A loop tyrosine, with leucines and glutamates on either side, marked the binding site on the target, a thioredoxin family protein from Hydrogenimonas.

Target sequence: MRWRVYVILLMTALLSGAEPISWYGDFDRALRVSRQSGRPMLVVLVERGCRPCGDLLRRLASDGELVATISERTIPILVTRENEDYPVELLYTLEYPTLFLLSPEETFLGEPVRGDVHLSVLRRLLEEELPHEGRLFGR

Starting minibinder, 81 residues: SLEERIEELYEEVLELMVRLIERNAGKDREELERDLRIFRWFVSNYRRFKRKVEEGEDDEELEKDFLSFLKKMKEVYRELQ

Predicted starting complex, target first:
């Protein structure tokens, strides 16, 4: 059972062609890493039983170029409303999922991306708000 | 003291949060998004100033920055009325 699960996960990664995003689950730790590295945080805020949240995360995991950009150019963090392990007042929203792009100083870069949106909206946010010196998508 | 003034800011942010929650019913999406953007701006700045004081950056430059923010916050808050 356990080795079959590992094989399945490995085969899935090979089919997608990209390493999975390593999500932080602790906002304070992610913020410290963000401040040390100068990379903004991409905060994905979900809630339990949220089908659009799961759908978004699956679509994201299948987009190898976007996964690479997120992993290399941001500090990715996944937090859940019910766990409240994030600053609730800072990341207040009435719609799930919501994606926030935060500078190391906790300023908001662009508008939050809310709801079951097309990945092109996230891609555009990253293109517009990430530093240009490191050419977003290699083109 | 600067620390006391920052805690006064926190109390004002909490008041704004309560008003935002109370006004949430019946708002159209665009009006709600504007209010949330302003609320997030207040919270973001409170957290920045609190963090800097906790890290020992309680100096004259930080106080000037805080006072400049308070002036802008007062202008924005008046427009929310």
């Amino acid at each position: 059972m356990r080795w079959r699960v590992y094989v399945i996960l490995l085969m899935t990664a090979l089919l997608s062609g990209a390493e999975p995003i390593s999500w932080y689950g602790d906002f304070d730790r992610a913020l410290r890493v963000s401040r040390q590295s100068g990379r903004p945080m991409l905060v994905v805020l979900v809630e339990r039983g949220c089908r659009p949240c799961g759908d978004l995360l699956r679509r994201l995991a299948s987009d190898g170029e976007l996964v690479a950009t997120i992993s290399e150019r941001t500090i990715p963090i996944l937090v859940t409303r019910e766990n409240e392990d994030y600053p609730v007042e800072l990341l207040y929203t009435l719609e799930y999922p919501t994606l926030f792009l935060l500078s190391p100083e906790e300023t908001f870069l662009g508008e939050p991306v809310r709801g079951d949106v097309h990945l092109s909206v996230l891609r555009r946010l990253l293109e517009e708000e990430l530093p240009h010196e490191g050419r977003l998508f290699g083109r | 003291s600067l620390e006391e003034r920052i805690e006064e800011l926190y109390e004002e942010v909490l008041e704004l949060m309560v008003r935002l929650i109370e006004r949430n019913a019946g708002k159209d999406r665009e009006e709600l998004e504007r209010d949330l953007r302003i609320f997030r701006w207040f919270v973001s700045n409170y957290r920045r100033f609190k963090r800097k004081v906790e890290e020992g950056e309680d100096d004259e430059e930080l106080e000037k920055d805080f006072l400049s923010f308070l002036k802008k916050m007062k202008e924005v808050y008046r427009e929310l009325q």

All structures and outcomes were computed, with prediction standing in for an assay.

The starting binder engaged the site through helix 2. Its L32, L36, F39 and V43 lay along the target loop bearing E89, L90, Y92 and L94, while its R40 rested on target F100 and F108. Salt bridges joined binder R29, E33, R37 and E55 to target E95, R114, E111 and R35, respectively, and binder R47 and R51 both paired with target E106. Each mutant was made from, and compared with, the best design so far, called the template.

## Mutant 1: R29K and L36S

Applied to the template, R29K and L36S disfavored predicted binding. Binder K29 did not keep the arginine's salt bridge to target E95, and the small, polar S36 gave up the leucine's packing against target Y92. Either loss could have been responsible, and neither mutation was kept.

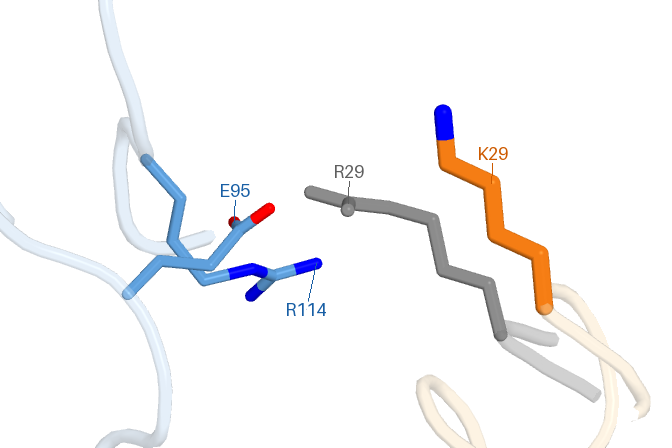
R29K near target E95 and R114, with the old side chain in gray, the new one in orange and target residues in blue. Each close-up shows one of several predicted models, with close polar atoms joined by dashes; the description keeps to bonds found in a majority of the models.

## Mutant 2: V43I and R47L

With V43I and R47L, the binder's modelled hold on the target loosened sharply, and the template was retained. Binder V43 had contacted target E89 and L90, while R47 had lain against target P87 and L90 and paired with E106. Leucine could not supply that charge, a plausible cause, but the mutant had no reliable pose to inspect.

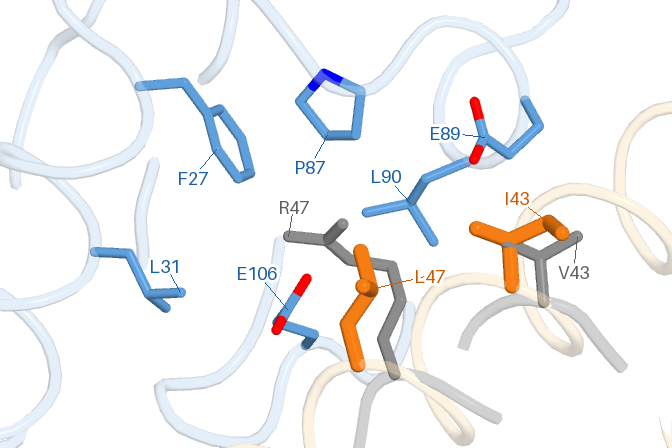
R47L and V43I laid onto the template's pose, with target F27, L31, P87, E89, L90 and E106.

## Mutant 3: F39L and E63I

Benchmarked against the template, the F39L and E63I mutant ranked higher for predicted binding and replaced it. Binder L39 kept the phenylalanine's contact with target Y92 but not with E89, and position 63, in helix 3, made no stable contact before or after. Binder R40 gained packing against target P112, and binder R48 against target E105. The smaller leucine may have let helix 2 settle better, although its effect was not isolated.

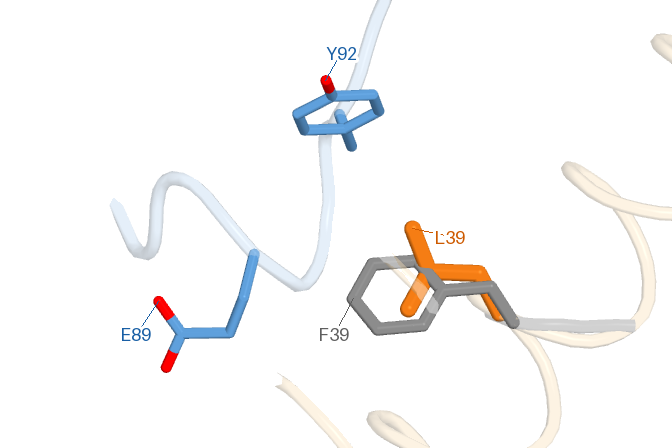
F39L beside target E89 and Y92.

## Mutant 4: E22K and L39Y

The prediction for E22K and L39Y was greatly impaired binding, and both were dropped. In the template, binder E22 had hydrogen-bonded to target Y92 and binder L39 had packed against it. Lysine cannot accept a hydrogen bond, and tyrosine may have crowded the ring, but the mutant's placement was too uncertain to confirm either idea.

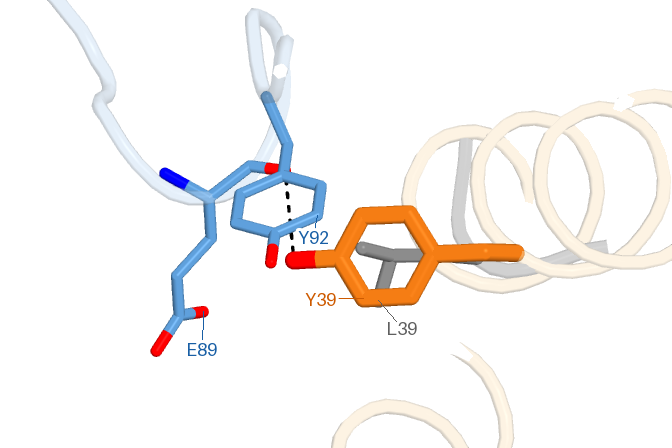
L39Y with target E89 and Y92.

## Mutant 5: I21F and V43A

Introduced into the template, I21F and V43A were predicted to disfavor binding and were not kept. Binder I21 had only grazed target Y92, and F21 made no lasting contact. Binder A43 still reached target E89 and L90, so the contacts gave no clear explanation, though alanine would bury less surface than valine.

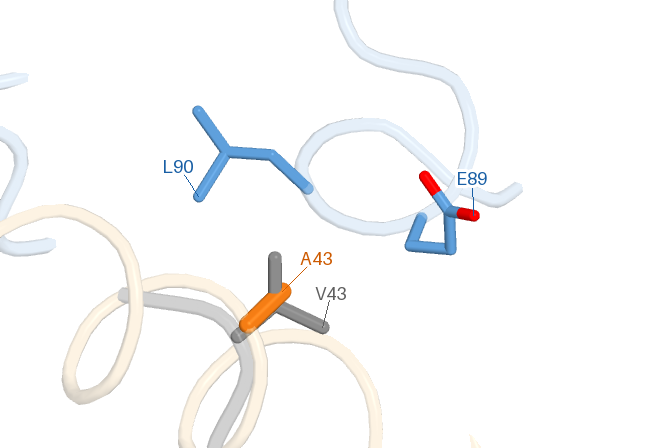
V43A beside target E89 and L90.

## Mutant 6: A25L and R47H

With A25L and R47H, the computed hold on the target loosened, so the template stood. The binder adopted a different pose, in which L25 lacked the alanine's faint contact with target L94, and H47 reached none of target P87, L90 and E106. Histidine, shorter and mostly uncharged, was probably a poor substitute for arginine, although A25L may have contributed.

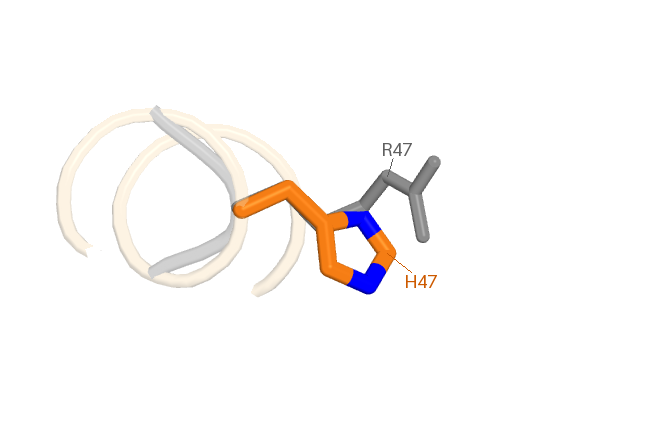
R47H, with the old binder laid onto the new pose and no target residue near enough to draw.

## Mutant 7: V18Y and R29Y

Compared with the template, the V18Y and R29Y mutant ranked higher for predicted binding, and both mutations were carried forward. Binder Y18 packed against target Y92, as valine had. Binder R29 had paired with target E95 but sat near the positive target R114, whereas Y29 packed against R114 and hydrogen-bonded to it. Relief of that repulsion, a broader surface against Y92, or both could have explained the gain.

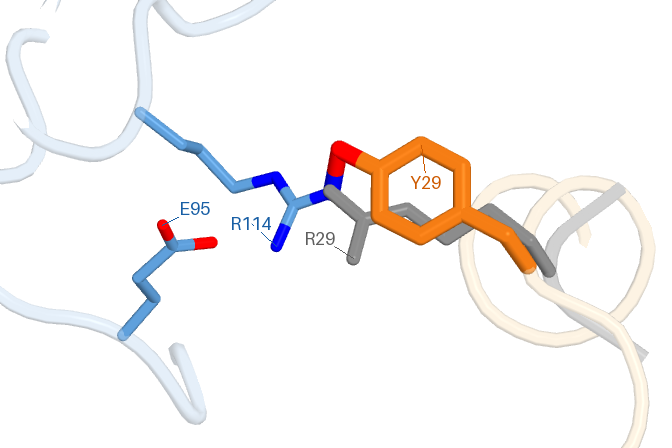
R29Y with target E95 and R114.

## Mutant 8: E33Q

For E33Q, the prediction was improved binding, and this mutant became the template. Binder E33 had formed a salt bridge with target R114 while lying close to the negative target E111. Q33 held R114 through a hydrogen bond and packing, and binder Y29 gained a hydrogen bond to target E95. The neutral amide apparently suited this patch of mixed charge, keeping one partner without repelling the other.

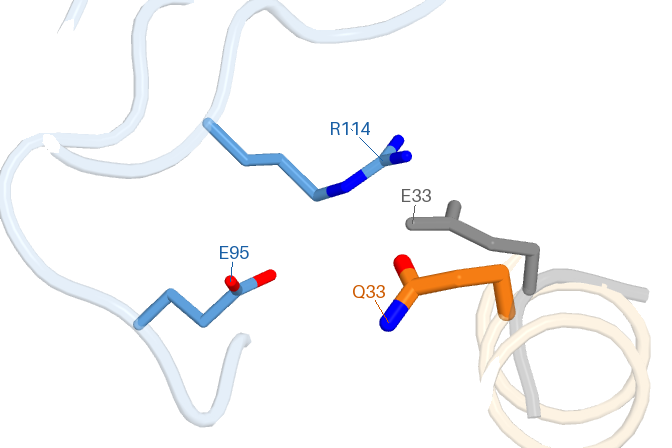
E33Q with target E95 and R114.

## Mutant 9: R37L and R48E

Applied to the template, R37L and R48E strongly disfavored predicted binding and were discarded. Binder R37 had paired with target E111, and binder R48 had rested against target E105 and T107. No dependable pose emerged. Removing two positive charges facing acidic residues, and adding a negative one, probably spoiled the electrostatic match.

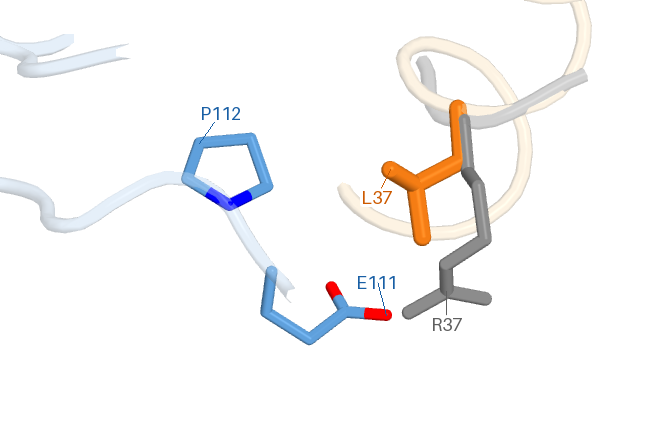
R37L laid onto the template's pose, with target E111 and P112.

## Mutant 10: R47W and E55M

With R47W and E55M, the binder's predicted grip weakened, and the template was unchanged. The pose shifted, leaving neither new residue in stable contact. The salt bridges from binder R47 to target E106 and from binder E55 to target R35 were both gone. This again suggested a need for arginine at 47, though that position was never mutated alone.

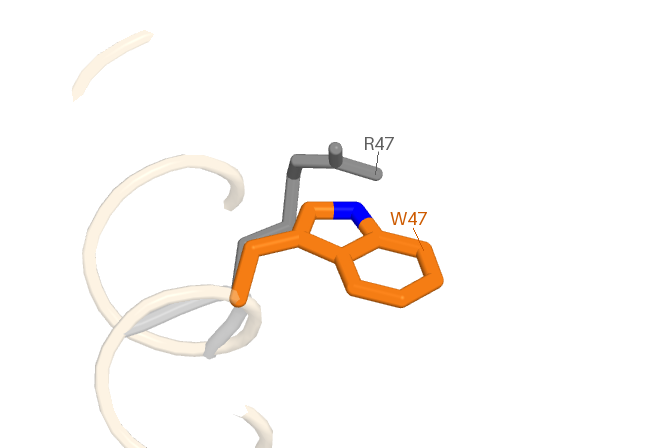
R47W, with the old binder laid onto the new pose and no target residue within drawing range.

## Mutant 11: R37K

Benchmarked against the template, the R37K mutant ranked about equally for predicted binding and was not adopted. Binder K37 preserved the salt bridge to target E111, suggesting that positive charge mattered more here than the shape of the group carrying it.

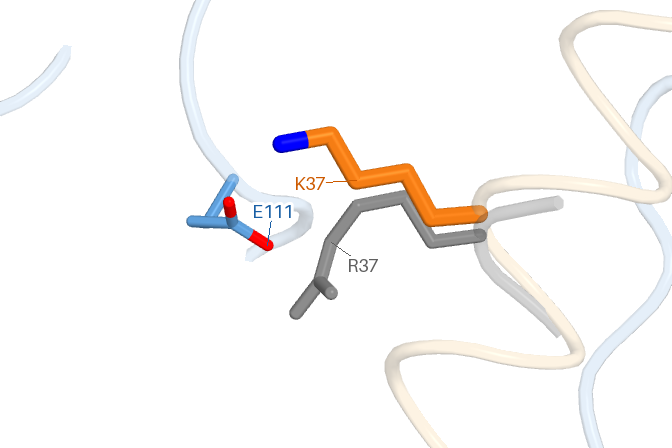
R37K beside target E111.

## Mutant 12: L14Y and I21M

The computed result for L14Y and I21M was severely impaired binding, and neither was kept. Binder Y14 lost the leucine's packing against target E89, while M21 made fuller contact with target Y92 than isoleucine had. Despite some new contacts elsewhere, binder Y18 came away from Y92, and binder R40 from target F100 and the Y92 backbone. The mutations may together have disturbed how helix 1 met the loop.

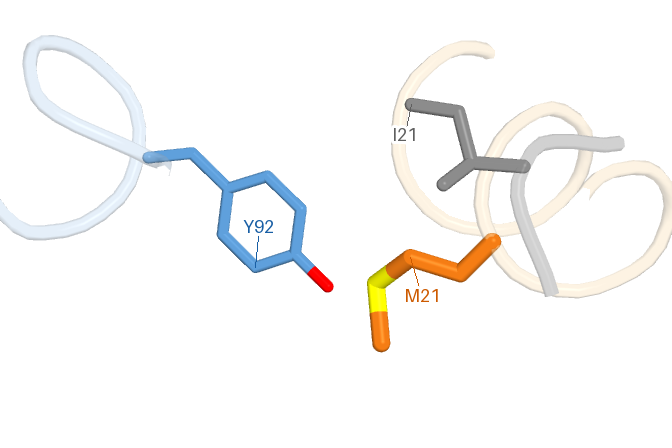
I21M beside target Y92.

## Mutant 13: L14N and R37K

Made in the template, L14N and R37K strongly disfavored modelled binding and were set aside. Binder K37 still paired with target E111, but N14 no longer rested on target E89. Binder Y18 again left target Y92, and binder Y29 and Q33 lost their hydrogen bonds to target E95 and R114, respectively. Because R37K alone had been neutral, L14N was the likely cause, implying that the leucine helped seat the wider interface.

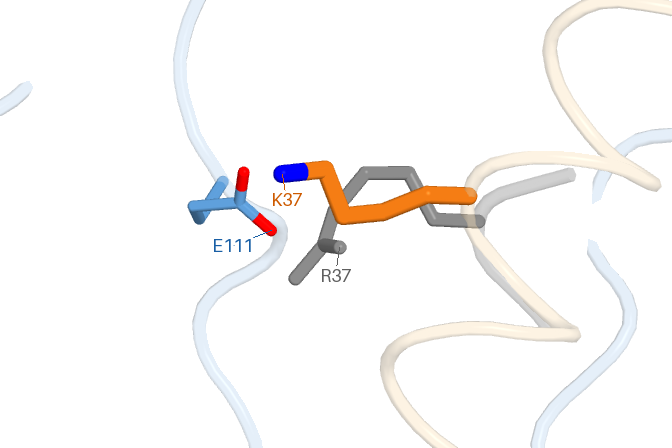
R37K in the double mutant, with target E111.

## Mutant 14: I38A and W41E

With I38A and W41E, the predicted hold on the target tightened, and both entered the template. Neither original residue had made stable contact with the target; afterwards binder A38 still made none, and E41 only brushed target F108. Binder R40 gained a salt bridge to target E111 and lost a hydrogen bond to the target Y92 backbone that had come and gone in earlier designs. The benefit may have been indirect, as the mutated residues' own contacts did not explain it.

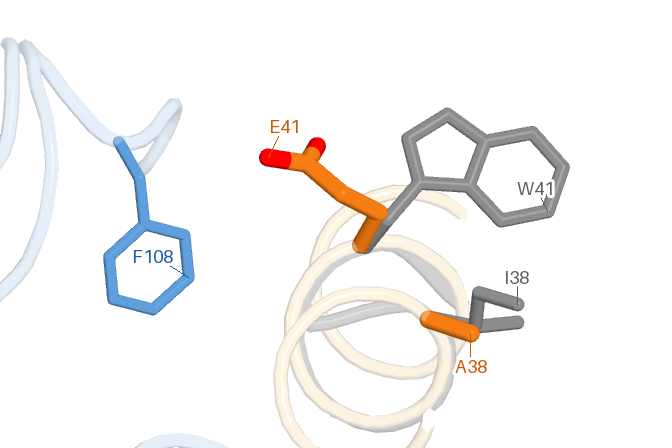
W41E and I38A with target F108.

## Mutant 15: A25V

Set against the template, the A25V mutant ranked about the same for predicted binding and was not retained. At this binder loop position, valine merely skimmed target L94, as alanine had, so the added bulk seemed to bring nothing.

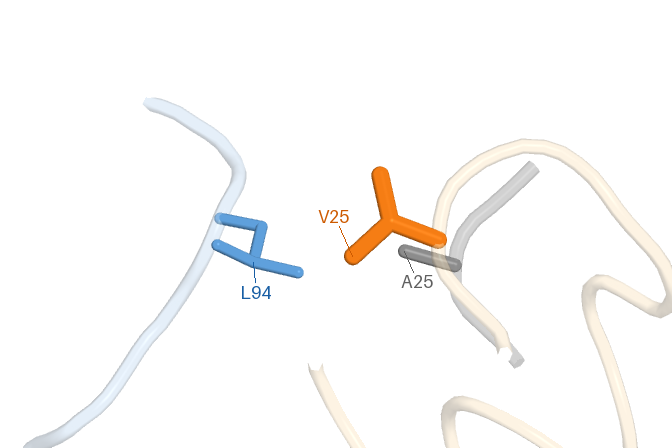
A25V near target L94.

## Mutant 16: E11L and L36M

The prediction for E11L and L36M was essentially unaltered binding, so the template stayed. Binder position 11 made no stable contact in either form. Binder M36 extended the leucine's contact with target Y92 to T93 and L94. Among other shifts, however, binder L32 lost target L94 and binder L14 lost target E89, so gains and losses may have cancelled.

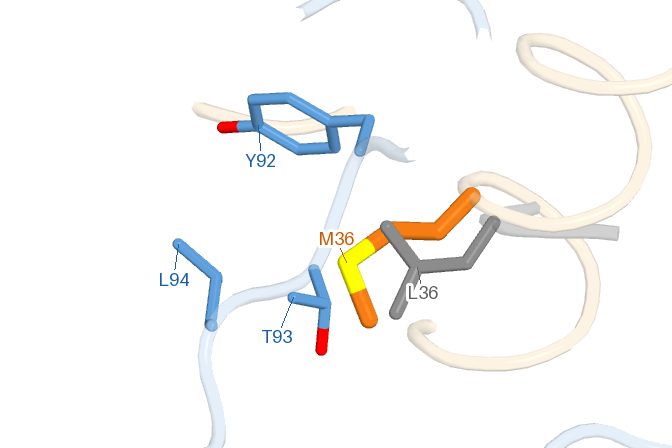
L36M with target Y92, T93 and L94.

## Mutant 17: L36M and R37K

Applied to the template, L36M and R37K were roughly neutral for predicted binding and were not carried forward. Binder M36 again spanned target Y92, T93 and L94, and K37 kept the salt bridge to target E111. Binder Q33 gained a hydrogen bond to target E95, while binder R40 lost target E111 and P112. Contacts appeared to be redistributed without net benefit.

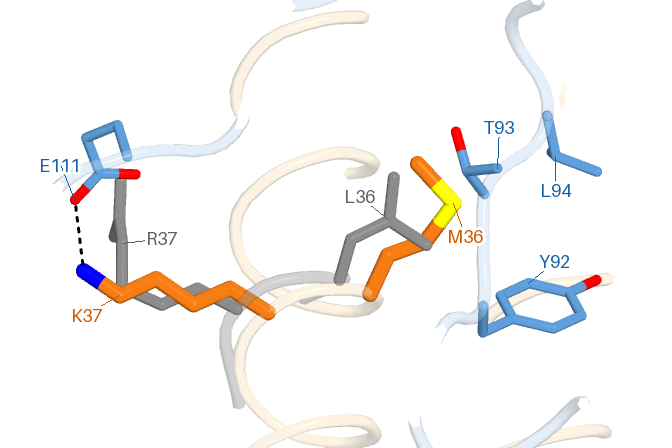
L36M and R37K with target Y92, T93, L94 and E111.

## Final design and preferences of the site

The best design was mutant 14, which carried V18Y, R29Y, E33Q, I38A, F39L, W41E and E63I. Its interface was modelled with confidence, and it ranked far above the starting design for predicted binding.

Final sequence: SLEERIEELYEEVLELMYRLIERNAGKDYEELQRDLRALREFVSNYRRFKRKVEEGEDDEELIKDFLSFLKKMKEVYRELQ

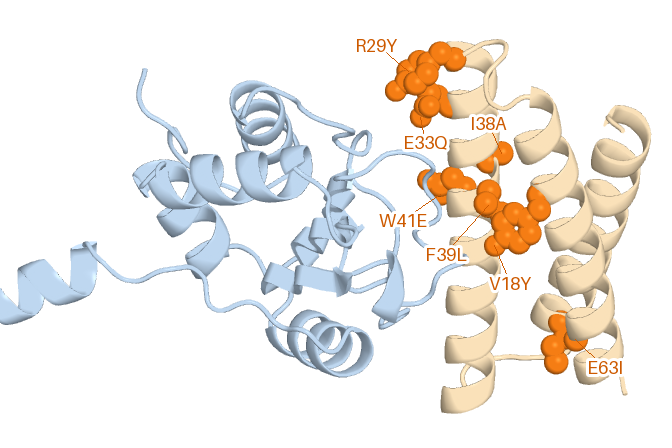
The whole final complex, with the target in pale blue, the binder in pale orange and side chains that differ from the start as orange spheres.

The predictions favored a largely nonpolar surface against the target loop: binder Y18, L36 and L39 around target Y92, binder L14 and V43 against target E89 (V43 also reaching L90), and binder L32 against target L94. Methionine was tolerated at binder position 36. Where target E95, E111 and R114 mixed their charges, the preferred designs had neutral hydrogen-bonding side chains, binder Y29 and Q33.

Elsewhere, the favored designs matched charges. Arginine or lysine at binder position 37 met target E111, as did binder R40, which also lay across target F100, F108 and P112. Binder R47 and R51 paired with target E106, whose backbone bonded to binder S44. Binder R48 rested by target E105, and binder E55 paired with target R35.

The predictions argued against tyrosine or asparagine at binder position 14, loss of positive charge at 37 or 47, an acid at 48, serine at 36, tyrosine at 39 and replacement of V43. These cautions all came from double mutants, and only L14N had a partner mutation shown to be neutral alone.